Nanobody variants against TsaE

The target is the tRNA threonylcarbamoyladenosine biosynthesis protein TsaE from Cytophagales.

Target sequence: MKTITCGDIEDLPKAAKEVVSFCRDLPVWIFQGEMGAGKTTLIKAIAKEFGVGDIVSSPSFSIVNEYHNDGGETFYHCDFYRIKEQDEVLEIGVDEYIYSGKYCWLEWAENIPDYLPEEFYLIRISVNENDGREMSIKKF

Starting nanobody, numbered sequentially rather than by an antibody scheme: QLQLVESGGGLVQAGGSMRLSCAASGTIRNLWMGWHRQAPGKQRELVAKIYAVFTTYDDSVKGRFTISRDNTKNTVYLQMNSLKVEDTAVYYCAAGERRQKEFAYWGQGTQVTVSS

Here is the predicted structure of the unmutated complex.
Amino acid sequence: MKTITCGDIEDLPKAAKEVVSFCRDLPVWIFQGEMGAGKTTLIKAIAKEFGVGDIVSSPSFSIVNEYHNDGGETFYHCDFYRIKEQDEVLEIGVDEYIYSGKYCWLEWAENIPDYLPEEFYLIRISVNENDGREMSIKKF
Amino acid sequence: QLQLVESGGGLVQAGGSMRLSCAASGTIRNLWMGWHRQAPGKQRELVAKIYAVFTTYDDSVKGRFTISRDNTKNTVYLQMNSLKVEDTAVYYCAAGERRQKEFAYWGQGTQVTVSS
Repeated sequence: MKTITCGDIEDLPKAAKEVVSFCRDLPVWIFQGEMGAGKTTLIKAIAKEFGVGDIVSSPSFSIVNEYHNDGGETFYHCDFYRIKEQDEVLEIGVDEYIYSGKYCWLEWAENIPDYLPEEFYLIRISVNENDGREMSIKKF
Repeated sequence: QLQLVESGGGLVQAGGSMRLSCAASGTIRNLWMGWHRQAPGKQRELVAKIYAVFTTYDDSVKGRFTISRDNTKNTVYLQMNSLKVEDTAVYYCAAGERRQKEFAYWGQGTQVTVSS
């Protein structure tokens, strides 16, 4: 288990580097936290660390966004916020993304627990007293 | 076949606490584990379930009960705090495969009695 403190936005690139360094040996990373805790913001910083040039944002109407860096690596950002019944993800072929071997950054994965792999990193984000962030990382 | 054995039940006063344990005969790592309860004359109901870190609780026990697991001991727990007379029931440990609608493995049950 690893704990990372991010006091403000200027600390975010350093926090992203620490997350990448700790989590790189598994493809699936689950981000957990309350609405507005900074899950998508951290994922954007992580994407920049991997060299993704496009702005990463939470999809409004799609569940999976696909991104590429200049090296030709593929990354998936999955947001299951709108999933009401987990079997809905069969329509998008969720196994194709989660079991692809590519990095998958998942938000709201508690909505699809039956489709998660046996091994993943859990990254929990909480807001601390000074509107900063604390991140805890555990391997499963 | 996976076997489940509950322990820790008994008599407790209202407002008290109790911890149930469920020992499995094999690995529980990739299974949903759950606690159900059945009061006299009522249908069996899900109390709580856990897969990895993901938990679900019946509304009547949220904030009072905590499900947890120790995969190295193949054991699942139910910590019950602020017990009410309405919590009196036989509590069953259960295990199920992912992507299955029903729990496939059940324990014999342990009685929990909450007295006023």

Every structure and binding outcome described here is a computational prediction, not a measurement.

1. What is the predicted effect on binding of K101Y, in the nanobody's CDR3 loop? Result: Negative. Lys101 only grazes target Asp87, and with tyrosine in its place the nanobody cannot be positioned with confidence. Losing a positive charge near an acidic residue may matter, though so faint a contact explains little. The starting design remains the reference, the best design so far and the one on which the next variant is built.

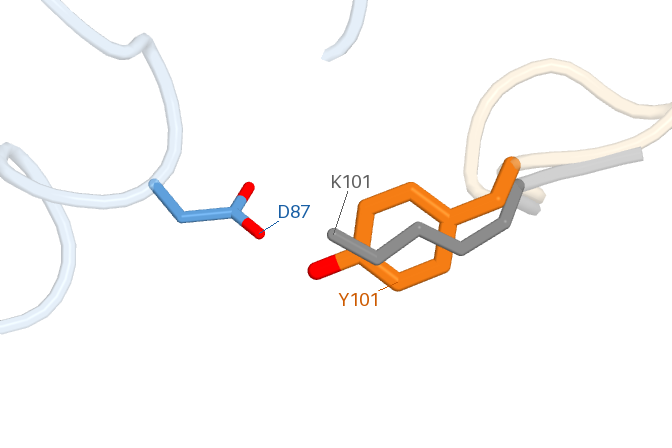
K101Y overlaid on the reference pose near target Asp87, with the old side chain gray, the new one orange and target residues blue. Only one of the repeated predictions is pictured each time, with dashes for its possible hydrogen bonds; the text goes by what most predictions agree on, which may be fewer bonds.

2. Is the variant with the CDR3 mutations R99N and K101Q predicted to bind worse than the reference? Result: Yes, it is worse. Nanobody Arg99 forms a salt bridge with target Asp95, hydrogen-bonds with Asp114 and lies against Asp114 and Tyr115. The variant has no reliable pose. Two neutral amides replace two positive charges near acidic residues, a plausible cost that cannot be divided between the mutations.

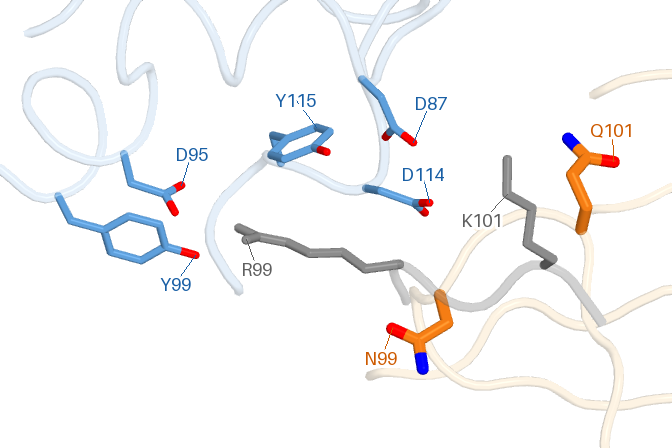
R99N and K101Q overlaid on the reference pose, with target Asp87, Asp95, Asp114 and Tyr115.

3. How is the computed favourability of binding affected by R29K in CDR1 together with R98K in CDR3? Result: It goes up. Arg29 has no steady partner, whereas Lys29 brushes target Glu118 and Phe140. Lys98 does what Arg98 does, resting against target Asp114 and hydrogen-bonding to the backbone of Leu116. Both mutations keep the charge on a smaller end group. The contacts change too little to explain the gain, and neither mutation can be credited alone. This variant becomes the reference.

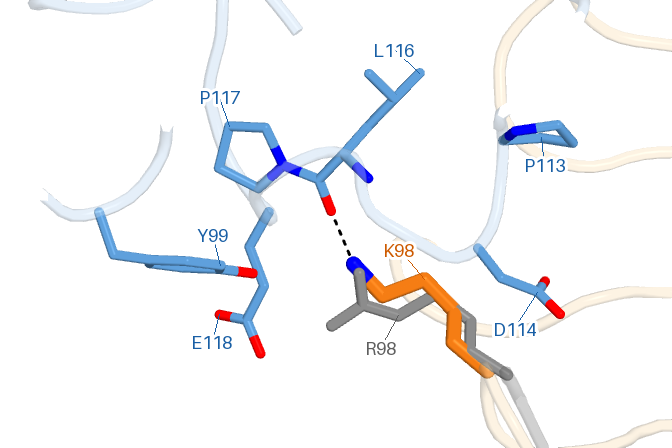
R98K beside target Pro113, Asp114, Leu116 and Glu118.

4. What is the predicted effect of Y51L, in CDR2, on binding? Result: Positive. Tyr51 only skims target Pro113, Leu116 and Pro117, while Leu51 settles against Pro113. A compact aliphatic side chain probably fits the nonpolar proline ring better than a long aromatic one with a polar tip. Y51L is carried forward.

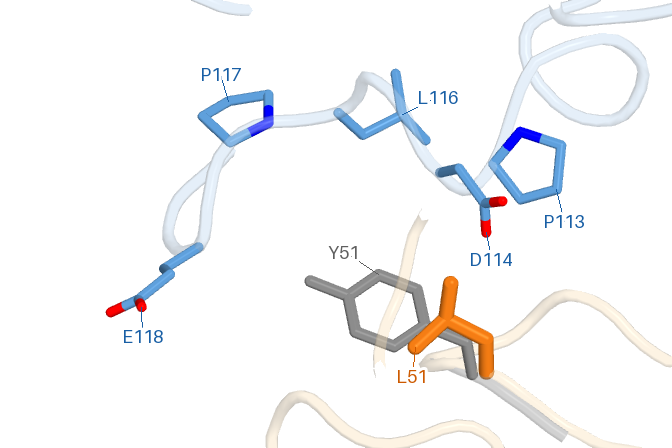
Y51L beside target Pro113, Leu116 and Pro117.

5. Is the R99L variant expected to bind worse than the reference? Result: Yes, it is worse. Leu99 still lies against target Asp114 and Tyr115, and its backbone still hydrogen-bonds to Asp114. Gone are the salt bridge to Asp95 and the hydrogen bond to the backbone of Asp114. Leucine seems able to stand in for arginine's hydrocarbon stem but not for its charged tip.

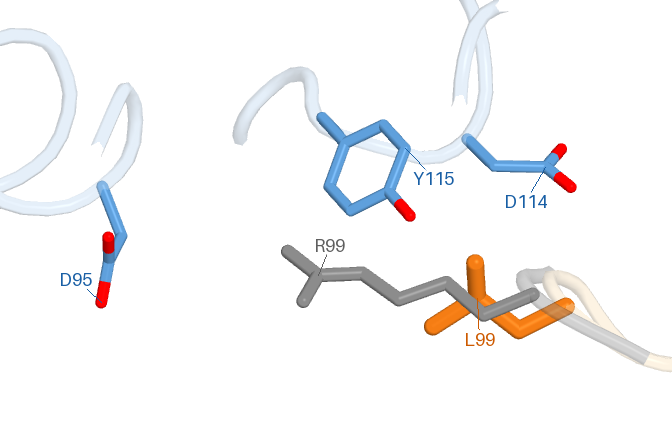
R99L with target Asp95, Asp114 and Tyr115.

6. What happens to the computed favourability of binding with K98W? Result: It goes down sharply. Lys98 touches target Asp114 and donates a hydrogen bond to the backbone of Leu116, whereas the tryptophan variant yields no trustworthy complex. A rigid, uncharged double ring is probably a poor substitute for a flexible chain that brings a positive charge to a backbone carbonyl.

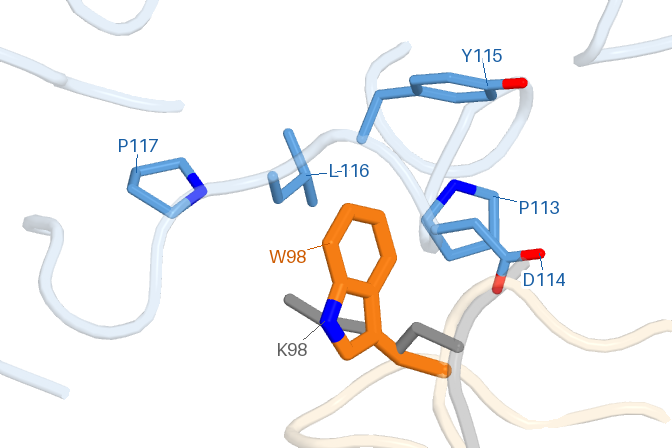
K98W overlaid on the reference pose, with target Asp114, Tyr115 and Leu116.

7. What is the predicted effect of R99G on binding? Result: Strongly negative. Glycine has no side chain to reach target Asp95 or cover Tyr115, and the nanobody's placement becomes uncertain. The loss exceeds that with leucine, perhaps because packing goes along with the charge, and glycine may also loosen CDR3.

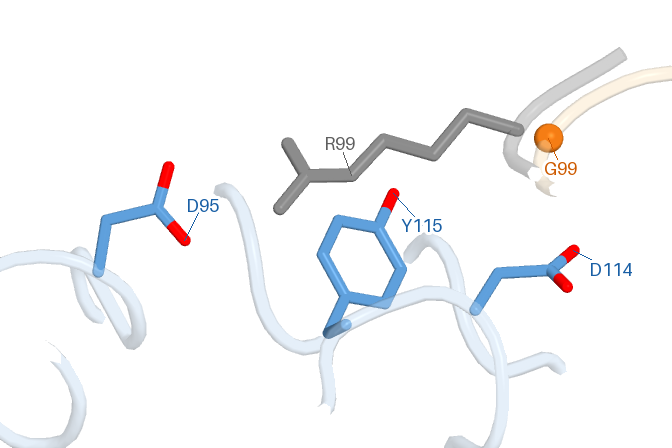
R99G with target Asp95, Asp114 and Tyr115.

8. Is the variant combining L51N and K98E predicted to bind worse than the reference? Result: Yes, far worse. No dependable binding mode emerges. Asparagine puts a polar amide where Leu51 meets target Pro113, and glutamate puts a negative charge where Lys98 meets target Asp114. Poorer packing and charge repulsion are both plausible, but this variant does not separate them.

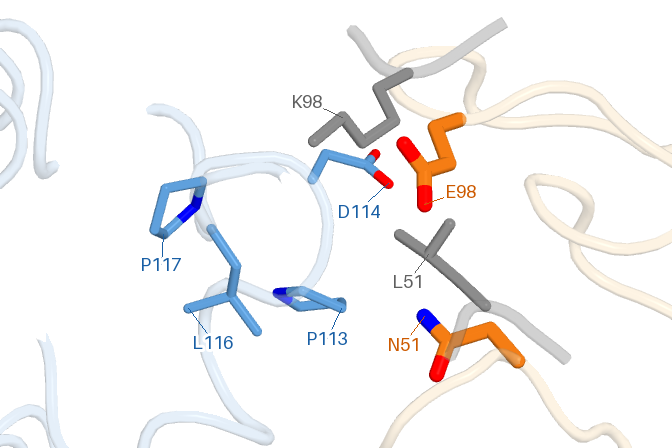
L51N and K98E with target Pro113, Asp114, Leu116 and Pro117.

9. How does R99W affect the modelled favourability of binding? Result: It falls steeply. Arginine's contacts with target Asp95, Asp114 and Tyr115 give way to an unresolved arrangement. Tryptophan offers ample nonpolar surface but cannot form a salt bridge, and its ring may be too broad for a space that admits leucine.

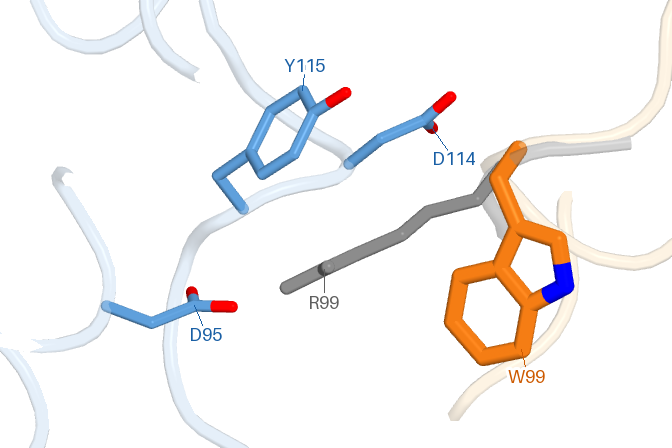
R99W overlaid on the reference pose, with target Asp95, Asp114 and Tyr115.

10. What effect is K98V expected to have on binding? Result: Strongly negative. Valine is short and nonpolar, so its side chain cannot replace lysine's hydrogen bond to the backbone of target Leu116 or complement Asp114. The variant has no convincing pose. Since a small and a large hydrophobic residue both fare badly here, size alone is unlikely to be the problem.

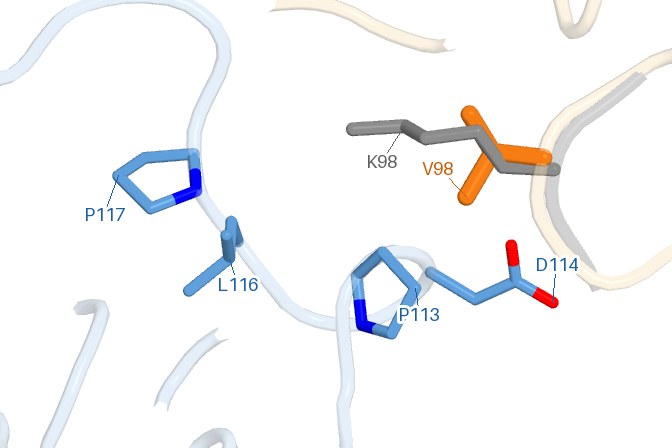
K98V overlaid on the reference pose, with target Pro113, Asp114 and Leu116.

11. Is the CDR2 variant F54I predicted to bind worse than the reference? Result: Yes, much worse. Phe54 nestles against target Ala109, Glu110, Pro113 and Leu116, on a helical stretch and the loop after it. With isoleucine, the prediction does not settle on a clear complex. Hydrophobicity alone seems insufficient: the site probably needs the reach and flat face of the ring.

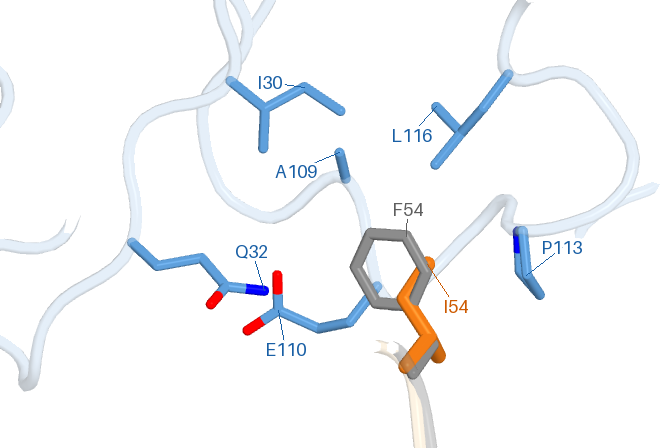
F54I among target Ile30, Ala109, Glu110, Pro113 and Leu116.

12. How is the computed favourability of binding affected by K29V with R99I? Result: It drops greatly. In the reference, Lys29 makes only glancing contact with target Glu118, while Arg99 engages Asp95, Asp114 and Tyr115. The variant's own contacts cannot be read reliably. The single mutations at position 99 make the loss of arginine the likelier cause, although K29V may contribute.

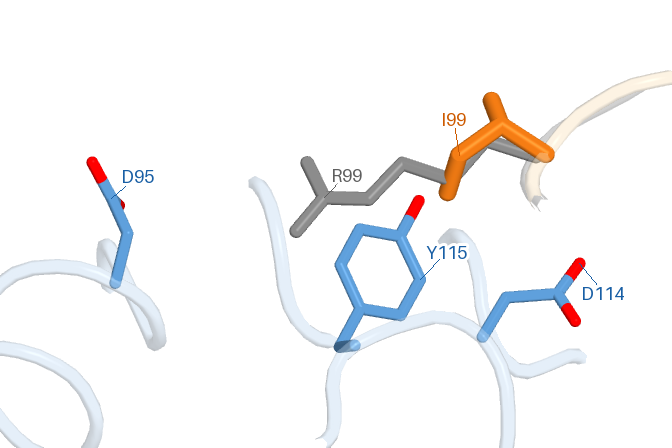
R99I with target Asp95, Asp114 and Tyr115.

13. What is the predicted effect on binding of F54I together with R99Q? Result: Strongly negative. The nanobody loses both the ring beside target Pro113 and the charge paired with Asp95, and its position is left in doubt. F54I alone already causes a large predicted loss, so this pair says little about glutamine at position 99.

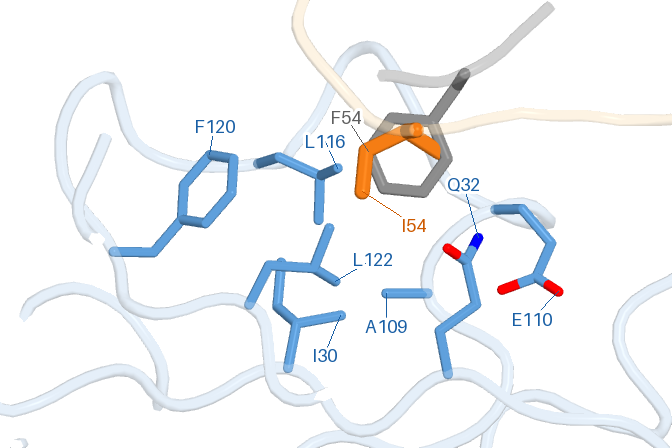
F54I among target Ile30, Ala109, Glu110, Leu116 and Phe120.

14. Is the K98N variant expected to bind worse than the reference? Result: Yes, far worse. No well-defined complex is predicted. Asparagine can donate hydrogen bonds, but it is neutral and probably too short to reproduce lysine's contacts with target Asp114 and the Leu116 backbone. Together with tryptophan and valine, it suggests that position 98 needs length and positive charge.

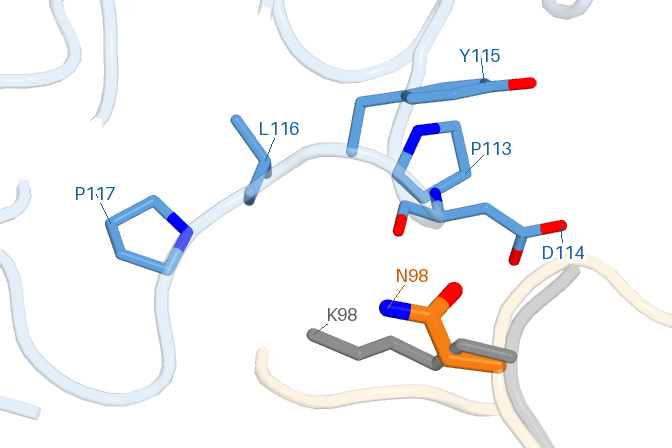
K98N overlaid on the reference pose, with target Asp114, Tyr115 and Leu116.

15. How does R99K change the modelled favourability of binding? Result: It goes down. Like leucine, Lys99 keeps the packing against target Asp114 and Tyr115 and the hydrogen bond from its own backbone. Despite its charge, it makes neither the salt bridge to Asp95 nor the bond to the Asp114 backbone. Arginine's longer reach and forked guanidinium group probably let it serve both partners at once.

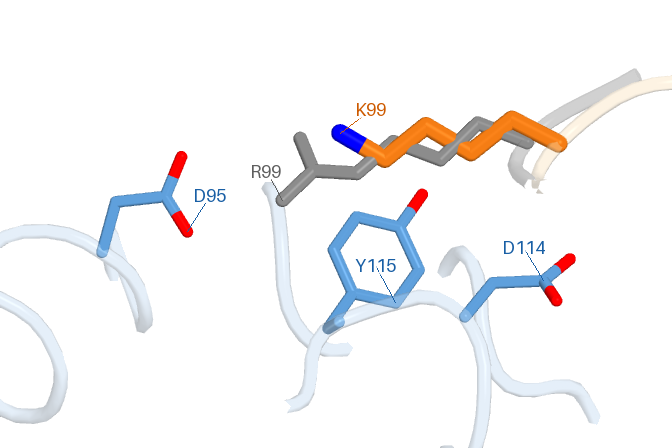
R99K with target Asp95, Asp114 and Tyr115.

16. What is the predicted effect of V53P, in CDR2, on binding? Result: Positive. Val53 rests on target Leu122 and Phe140, and Pro53 keeps both while adding Phe120. The compact ring appears to suit this hydrophobic patch on the target's strands, and its restricted backbone may also steady the loop that carries Phe54. V53P joins the reference.

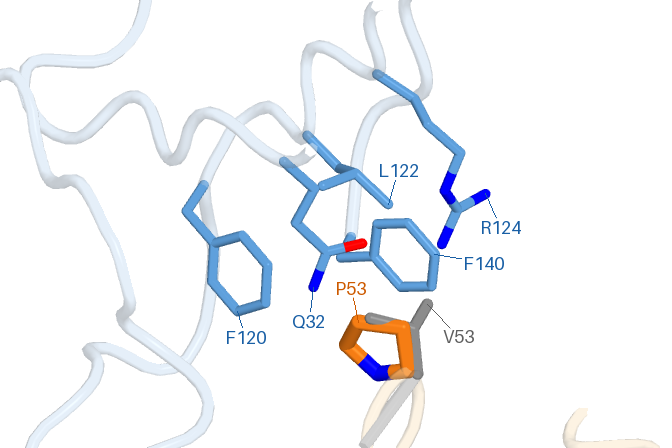
V53P beside target Phe120, Leu122 and Phe140.

17. Is the variant with N30K in CDR1 and P53M in CDR2 predicted to bind worse than the reference? Result: Yes, it is worse. Nanobody Lys30 keeps asparagine's packing against target Glu118 and adds a salt bridge to it. Met53 keeps proline's partners and also reaches target Ile30. These added contacts do not explain the loss. Ordering two flexible side chains or giving up proline's rigidity may be costly, but neither mutation is tested alone.

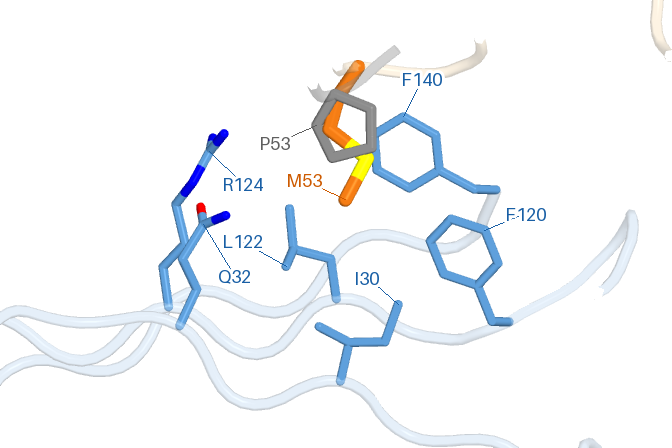
P53M beside target Ile30, Phe120, Leu122 and Phe140.

18. How is the computed favourability of binding affected by R99E? Result: It goes down sharply. Arg99 pairs with target Asp95 and hydrogen-bonds with Asp114, whereas the glutamate variant cannot be placed with any certainty. A negative charge beside two aspartates most likely turns attraction into repulsion. The reference is unchanged.

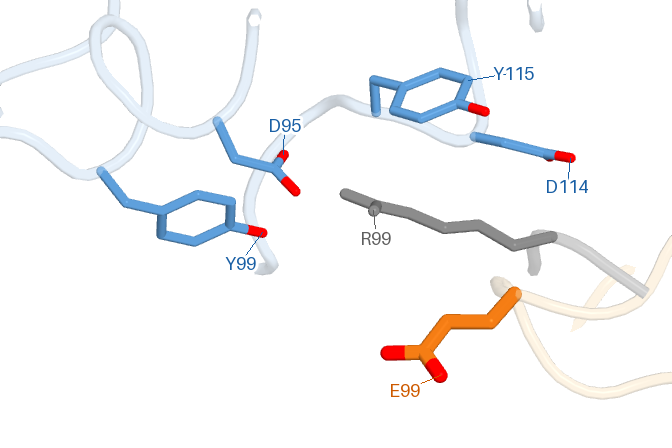
R99E overlaid on the reference pose, with target Asp95, Tyr99, Asp114 and Tyr115.

The best design overall is variant 16, which carries R29K, Y51L, V53P and R98K. It is predicted to bind far better than the starting design, and its interface is modelled with moderate confidence.

Final sequence: QLQLVESGGGLVQAGGSMRLSCAASGTIKNLWMGWHRQAPGKQRELVAKILAPFTTYDDSVKGRFTISRDNTKNTVYLQMNSLKVEDTAVYYCAAGEKRQKEFAYWGQGTQVTVSS

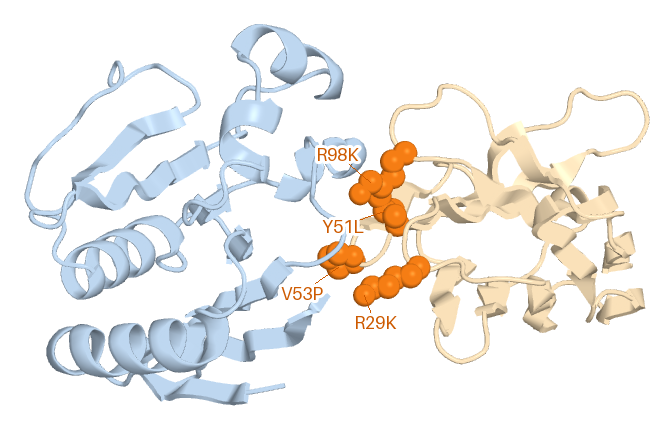
The whole final complex, with the target pale blue, the nanobody pale orange and the side chains that differ from the start as orange spheres.

Against this target, the predictions favour a binder that brings positive charge to the acidic residues and well-fitted nonpolar side chains to the neighbouring hydrophobic surface. In CDR3, they favour arginine at position 99, linking target Asp95 and Asp114 while lying against Tyr115. Even lysine falls short there. Position 98 does best with a long, positive side chain that reaches the backbone of target Leu116, with lysine carried forward alongside Lys29. Lys101 also appears worth keeping despite its faint contact.

In CDR2, they favour leucine at 51 against target Pro113, proline at 53 against target Phe120, Leu122 and Phe140, and phenylalanine at 54 among target Ile30, Ala109, Glu110, Pro113 and Leu116. In CDR1, Asn30 meets target Glu118, and Trp32 rests on target Pro113 and hydrogen-bonds to Asp114, although Trp32 is never varied and Asn30 changes only in a pair.

The predictions argue against neutral or acidic residues at nanobody positions 98 and 99, against trading the Phe54 ring for a branched aliphatic side chain, and against assuming that extra contacts make a better design.